Nanobody variants against a bacterial four-helix bundle protein

The starting design was a 123-residue nanobody for which the model found no convincing position on the target, a four-helix bundle protein from bacteria. Every structure and binding outcome here was computed, and none was measured.

Target sequence: MTQPSSKYDLEERTAQFGESVIILCRTIKQDSICSPIINQLIRSATSIGANYSEANAASSRKDFSNKIFICKKEAQETRHWLRMLRTALPSLAEPPEPIVSECQELTLIFQKITSSLRQNTGTLKIDKLKI

Starting nanobody: QVQLVESGGGLVQAGGSLRLSCAASESISSFKTMGWFRQAPGPEREFVATIRLSRGSTYYRNSVKGRFTISRDNAKNTVYLQMNNMKPEDTAVYYCAALGRGIYFPVDSANYWGQGTQVTVSS

Folding the sequences together gives this model.
Amino acid sequence: MTQPSSKYDLEERTAQFGESVIILCRTIKQDSICSPIINQLIRSATSIGANYSEANAASSRKDFSNKIFICKKEAQETRHWLRMLRTALPSLAEPPEPIVSECQELTLIFQKITSSLRQNTGTLKIDKLKI
Amino acid sequence: QVQLVESGGGLVQAGGSLRLSCAASESISSFKTMGWFRQAPGPEREFVATIRLSRGSTYYRNSVKGRFTISRDNAKNTVYLQMNNMKPEDTAVYYCAALGRGIYFPVDSANYWGQGTQVTVSS
Repeated sequence: MTQPSSKYDLEERTAQFGESVIILCRTIKQDSICSPIINQLIRSATSIGANYSEANAASSRKDFSNKIFICKKEAQETRHWLRMLRTALPSLAEPPEPIVSECQELTLIFQKITSSLRQNTGTLKIDKLKI
Repeated sequence: QVQLVESGGGLVQAGGSLRLSCAASESISSFKTMGWFRQAPGPEREFVATIRLSRGSTYYRNSVKGRFTISRDNAKNTVYLQMNNMKPEDTAVYYCAALGRGIYFPVDSANYWGQGTQVTVSS
């Protein structure tokens, strides 16, 4: 089923990010250096959306906040593994740029959500954050 | 069935400019990403530029950064590639492509392709 277009659908956005990382990794010839990096990259990148989906099912504000902190952690870790991958495969400099840029945007989105939760516990709305 | 039609190709002298257009048969807002690829005789198709249609973010092959600009006009269902300061190595068939999902755009992940338009840069 095709999901309707929505500029505020963070669940779909994080899922598509994970998919894009999988597609990138399928283009890479495996070797003993790249394989461990790819394993970590796929785990962390796909975990962003998985944890955000859990946040959307949260039973309390505290549960939601905990899941969002995990999303932020996984996004920051994904940035690290993307940097390691570029070092291991310098020939990939051009293909990863949209993924690197999106990972940074997701990191900032989750950072804004976590900051807003700490400052103003009753007023956070996803649509207040430009995404 | 989505159709993409490129136009604007032709012959240009080195240092010159061309503007390519890619008209889509339906609203381009229904795609996640659109872009331009090119193929010189012999080599594989290569990425040139992409635009993320929801936010307008653009990404470029390193060799074209600063010379080429991708843009869109949602009202005309058209994506453009402005090519300035052209070099002989830019000579290729240029293809418009669209991706319904995702933001990473290797050649084999595109859902829709145009027929291509020849661009030739004379020295």

Residues were numbered sequentially along each chain, not by an antibody scheme. A script chose the swaps, and each variant was built on and compared with the current lead, initially the starting design.

Variant 1. Two swaps were made in the binder's CDR3: R to I at position 101 and Y to L at position 104. Neither old residue had an assignable partner. In the predictions, the pair appeared to compromise binding. The nanobody still had no reliable placement, so contacts could not explain the loss.

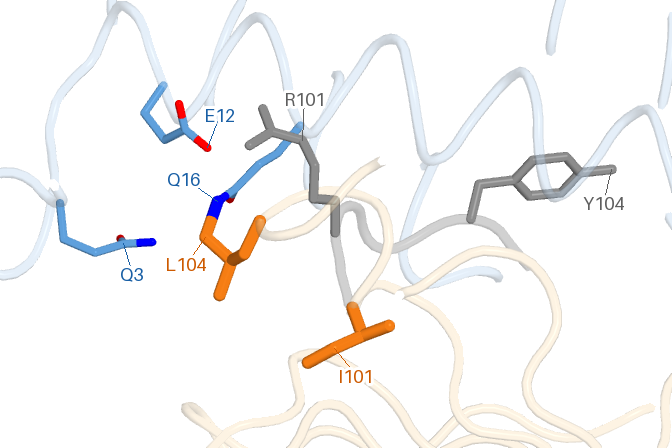
R to I at 101 and Y to L at 104 near target Q3, E12 and Q16, with the old binder laid onto the new pose (old side chains gray, new ones orange, target residues blue). In every panel, a dashed line is a polar contact in that particular model; the text counts only contacts that most of the models share.

Variant 2. CDR3 was changed from G to R at position 102, where the glycine had no established contacts. The model's output was impaired binding. The pose stayed uncertain. Arginine adds bulk and restricts the backbone, either of which might have hindered the loop.

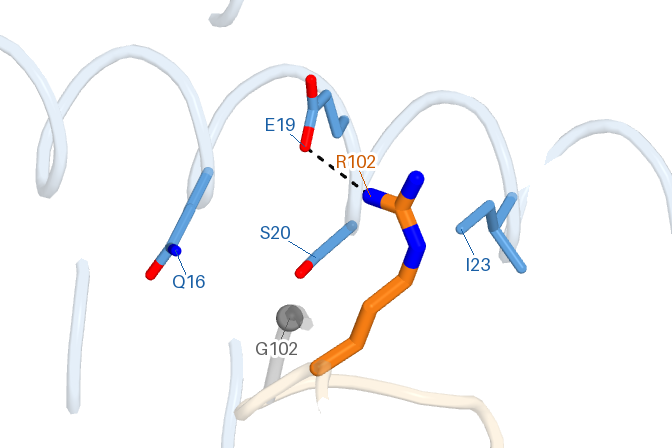
G to R at 102, with target Q16, E19, S20 and I23.

Variant 3. CDR2 received R to H at position 52 and R to D at position 55, neither arginine having a known partner. Against this variant, the current lead remained the better predicted binder. No trustworthy pose emerged. The swaps made the loop considerably less positive, but their effects could not be separated.

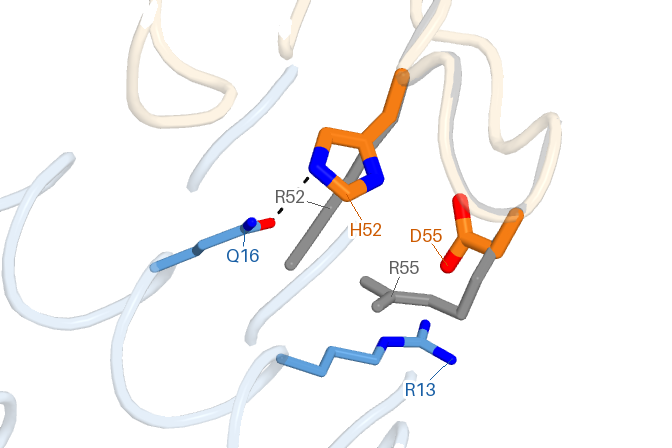
R to H at 52 and R to D at 55 near target R13 and Q16, with the old binder laid onto the new pose.

Variant 4. R to W at position 55 in CDR2 was combined with R to N at position 101 in CDR3, again with no defined contacts beforehand. The swaps appeared to weaken modelled binding. Two positive charges were gone, but the placement was too uncertain to say why that might matter.

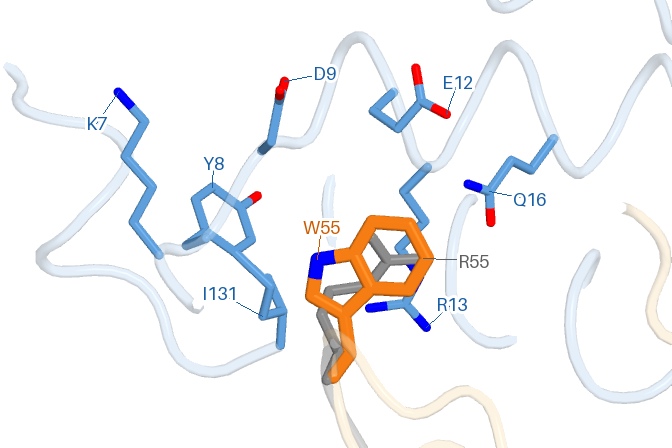
R to W at 55 near target residues including Y8, E12, R13 and Q16, with the old binder laid onto the new pose.

Variant 5. R to Y at position 52 was tried alone, replacing a CDR2 arginine that still had no identifiable partner. The model returned poorer binding. The variant also lacked a settled pose, though the single swap suggested that arginine suited this position better than an uncharged ring.

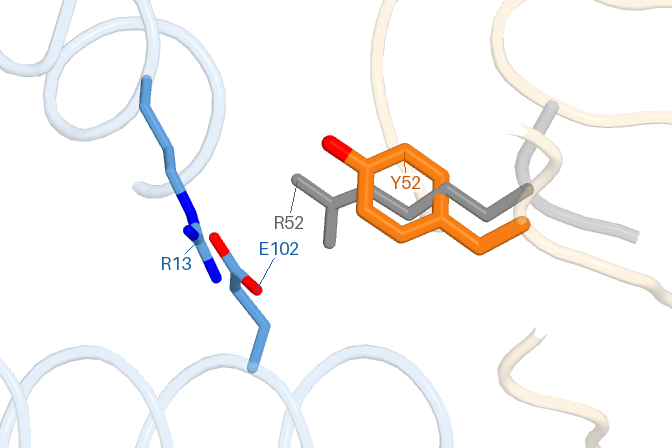
R to Y at 52, with target R13 and E102.

Variant 6. Two CDR3 neighbors without defined contacts were changed: F to M at position 105 and P to S at position 106. The current lead was outperformed by a wide margin in predicted binding, and both swaps were carried forward. The nanobody now had a defined pose, yet M105 made no consistent contact and S106 only grazed target I23 and T27. The gain may have been indirect, through a loop shape that let binder Y104 settle against the target. Neither swap could be credited alone.

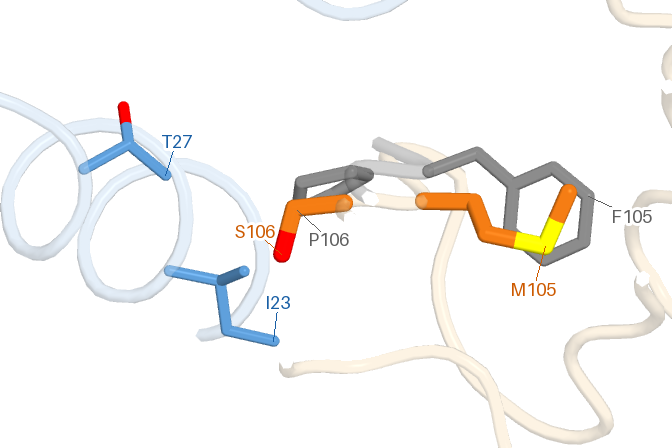
F to M at 105 and P to S at 106, with target I23 and T27.

Variant 7. The swap was Y to F at position 104, where the CDR3 tyrosine lay against target S20, I23, L24, P95 and I99. It appeared about neutral for predicted binding, and the current lead was retained. F104 kept all those contacts except P95, suggesting that the ring did most of the work on this largely hydrophobic patch and the hydroxyl added little in this design.

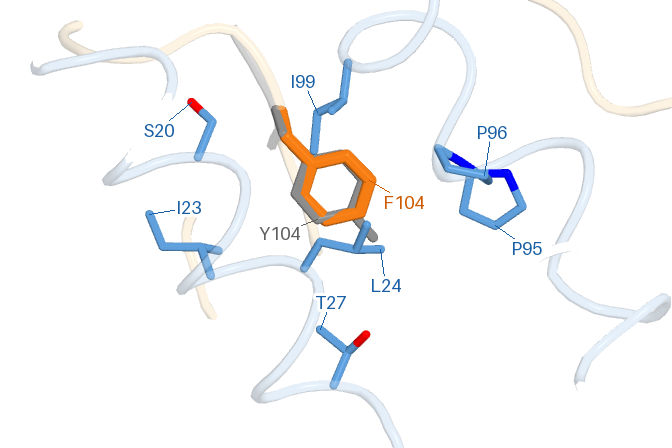
Y to F at 104, with target residues including S20, I23, L24, P95 and I99.

Variant 8. The same tyrosine, with the same partners, was changed from Y to L at position 104. The model's output was severely impaired binding. L104 reached only target L24 and I99. Hydrophobicity alone was apparently not enough, and covering the patch seemed to require a broad aromatic ring.

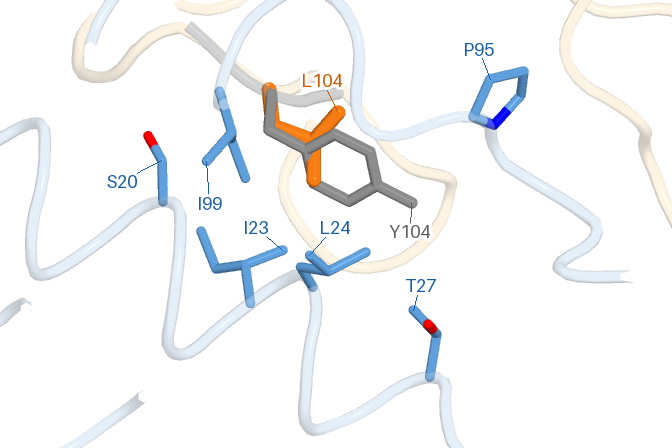
Y to L at 104, with target residues including S20, I23, L24, P95 and I99.

Variant 9. CDR3 was changed from S to E at position 109, where serine rested against target I23. The current lead stayed ahead in predicted binding. E109 still touched I23, so no lost contact accounted for the decline. A carboxylate beside that nonpolar side chain may have been unfavorable.

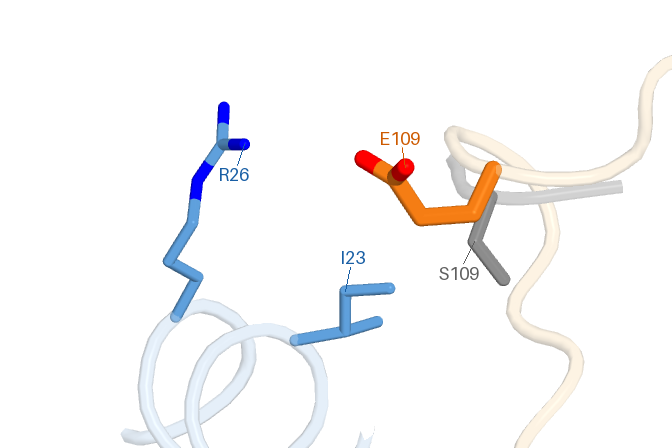
S to E at 109, with target I23 and R26.

Variant 10. CDR2 received Y to N at position 59, where tyrosine had leaned on target E97, P98 and S101. The swap appeared to boost modelled binding, and the variant became the current lead. N59 hydrogen-bonded to the backbone of target P95 and sat against P95 and P98, while binder Y104 traded its P95 contact for E94. The short amide probably suited the exposed backbone of this proline-rich loop better than the bulky ring had.

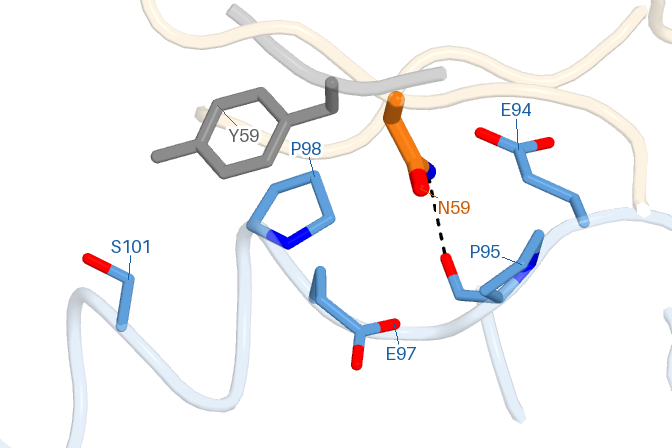
Y to N at 59, with target E94, P95, E97, P98 and S101.

Variant 11. The swap was S to F at position 106 in CDR3, where serine only brushed target I23, T27 and E94. The model returned much weaker binding. The pose became unreliable. Light contact evidently did not mean spare room: the ring may have crowded the interface or distorted the loop.

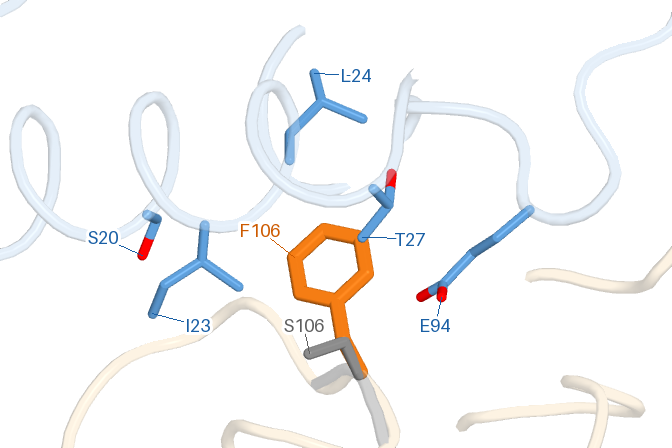
S to F at 106 near target S20, I23, L24, T27 and E94, with the variant laid onto the earlier design's pose.

Variant 12. N to L at position 59 replaced the asparagine that bonded to target P95's backbone and touched P95 and P98. The current lead was by far the better predicted binder. The variant had no dependable placement. Leucine is similar in size but its side chain cannot hydrogen-bond, which pointed to the amide as the important feature.

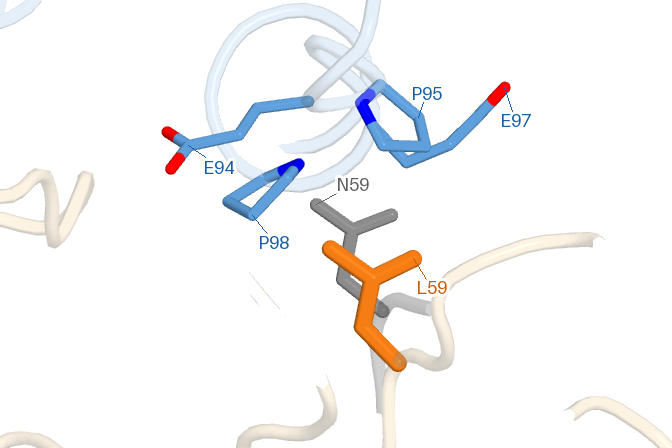
N to L at 59, with target E94, P95, E97 and P98.

Variant 13. CDR3 was changed from I to V at position 103. The isoleucine had contacted target S20, I99 and E102, and its backbone hydrogen-bonded to S20. In the predictions, the swap appeared to improve binding, and it was carried forward. V103 kept the hydrogen bond and nestled against P98, I99 and E102. Binder R52 gained a salt bridge with target E105, and binder R55 no longer sat close to the like-charged target R13. The smaller side chain may have allowed a small reseating that improved charge pairing.

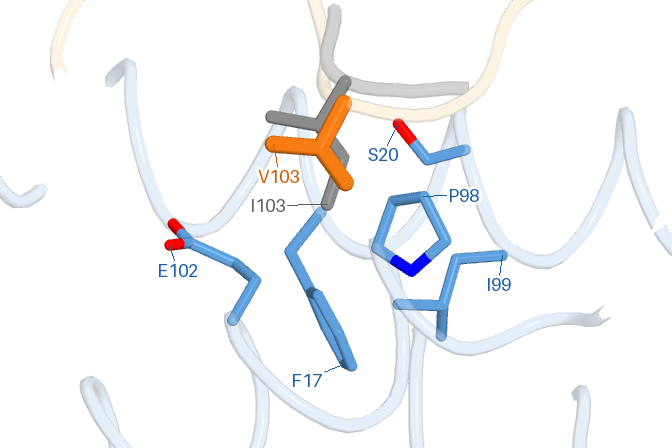
I to V at 103, with target F17, S20, P98, I99 and E102.

Variant 14. R to K at position 52 in CDR2 came with S to L at position 109 in CDR3. R52 had formed salt bridges with target E102 and E105, despite lying near R13, and S109 had touched I23. The model's output was greatly impaired binding. No credible pose remained. Lysine may have been unable to span both glutamates, or leucine may have crowded I23, but neither swap was tested alone.

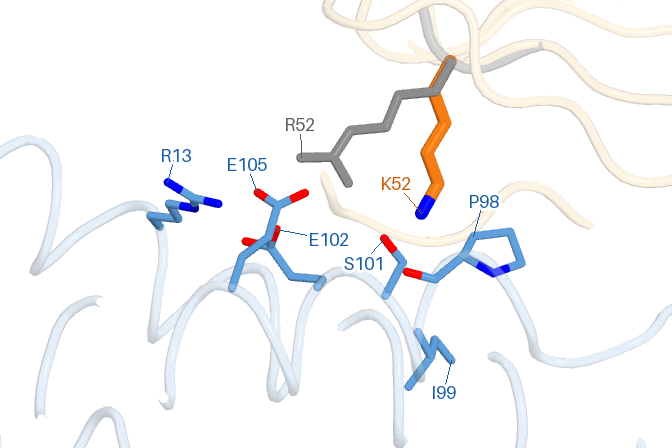
R to K at 52 near target residues including R13, E102 and E105, with the variant laid onto the earlier design's pose.

Variant 15. The swap was N to D at position 59, where asparagine still held target P95's backbone and touched P95 and P98. The current lead far outperformed this variant in predicted binding. D59 only skimmed target E97 and P98, and binder Y104 lost both its packing on target E94 and a hydrogen bond to that residue's backbone. Aspartate's side chain cannot donate to a backbone carbonyl, and the nearby glutamates probably repelled it.

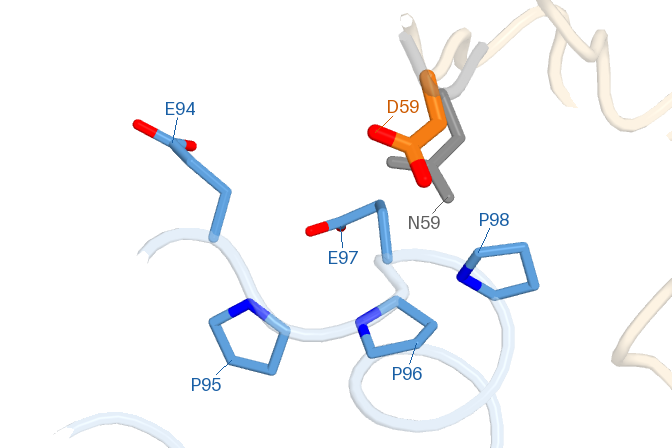
N to D at 59, with target E94, P95, P96, E97 and P98.

The best design overall was variant 13, which carried N59, V103, M105 and S106. It had a confidently modelled interface and far better predicted binding than the start.

Final nanobody: QVQLVESGGGLVQAGGSLRLSCAASESISSFKTMGWFRQAPGPEREFVATIRLSRGSTNYRNSVKGRFTISRDNAKNTVYLQMNNMKPEDTAVYYCAALGRGVYMSVDSANYWGQGTQVTVSS

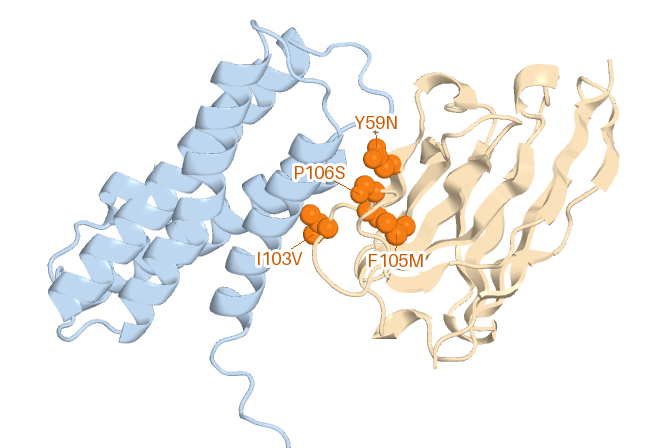
The whole final complex, with the target pale blue, the binder pale orange and the side chains that differ from the start as orange spheres.

On this target, the predictions favored a hydrophobic center with positive charges on either side. The center called for an aromatic ring at binder position 104, over target S20, I23, L24 and I99, and a compact valine at 103. The backbone of binder G102 and V103 hydrogen-bonded to target Q16 and S20, respectively. On the flanks, binder R101 paired with target E12 and E19, R52 with E102 and E105, and R55 with E105, although of these arginines only R52 was swapped alone. The target's proline-rich loop favored a short, neutral hydrogen-bond donor at binder position 59, while framework F47 rested on target E94. Small serines were preferred at binder positions 106 and 109, with S106 having arrived together with M105. The predictions argued against leucine at 104, leucine or aspartate at 59, a bulky ring at 106, glutamate at 109, arginine at 102 and replacing the interface arginines.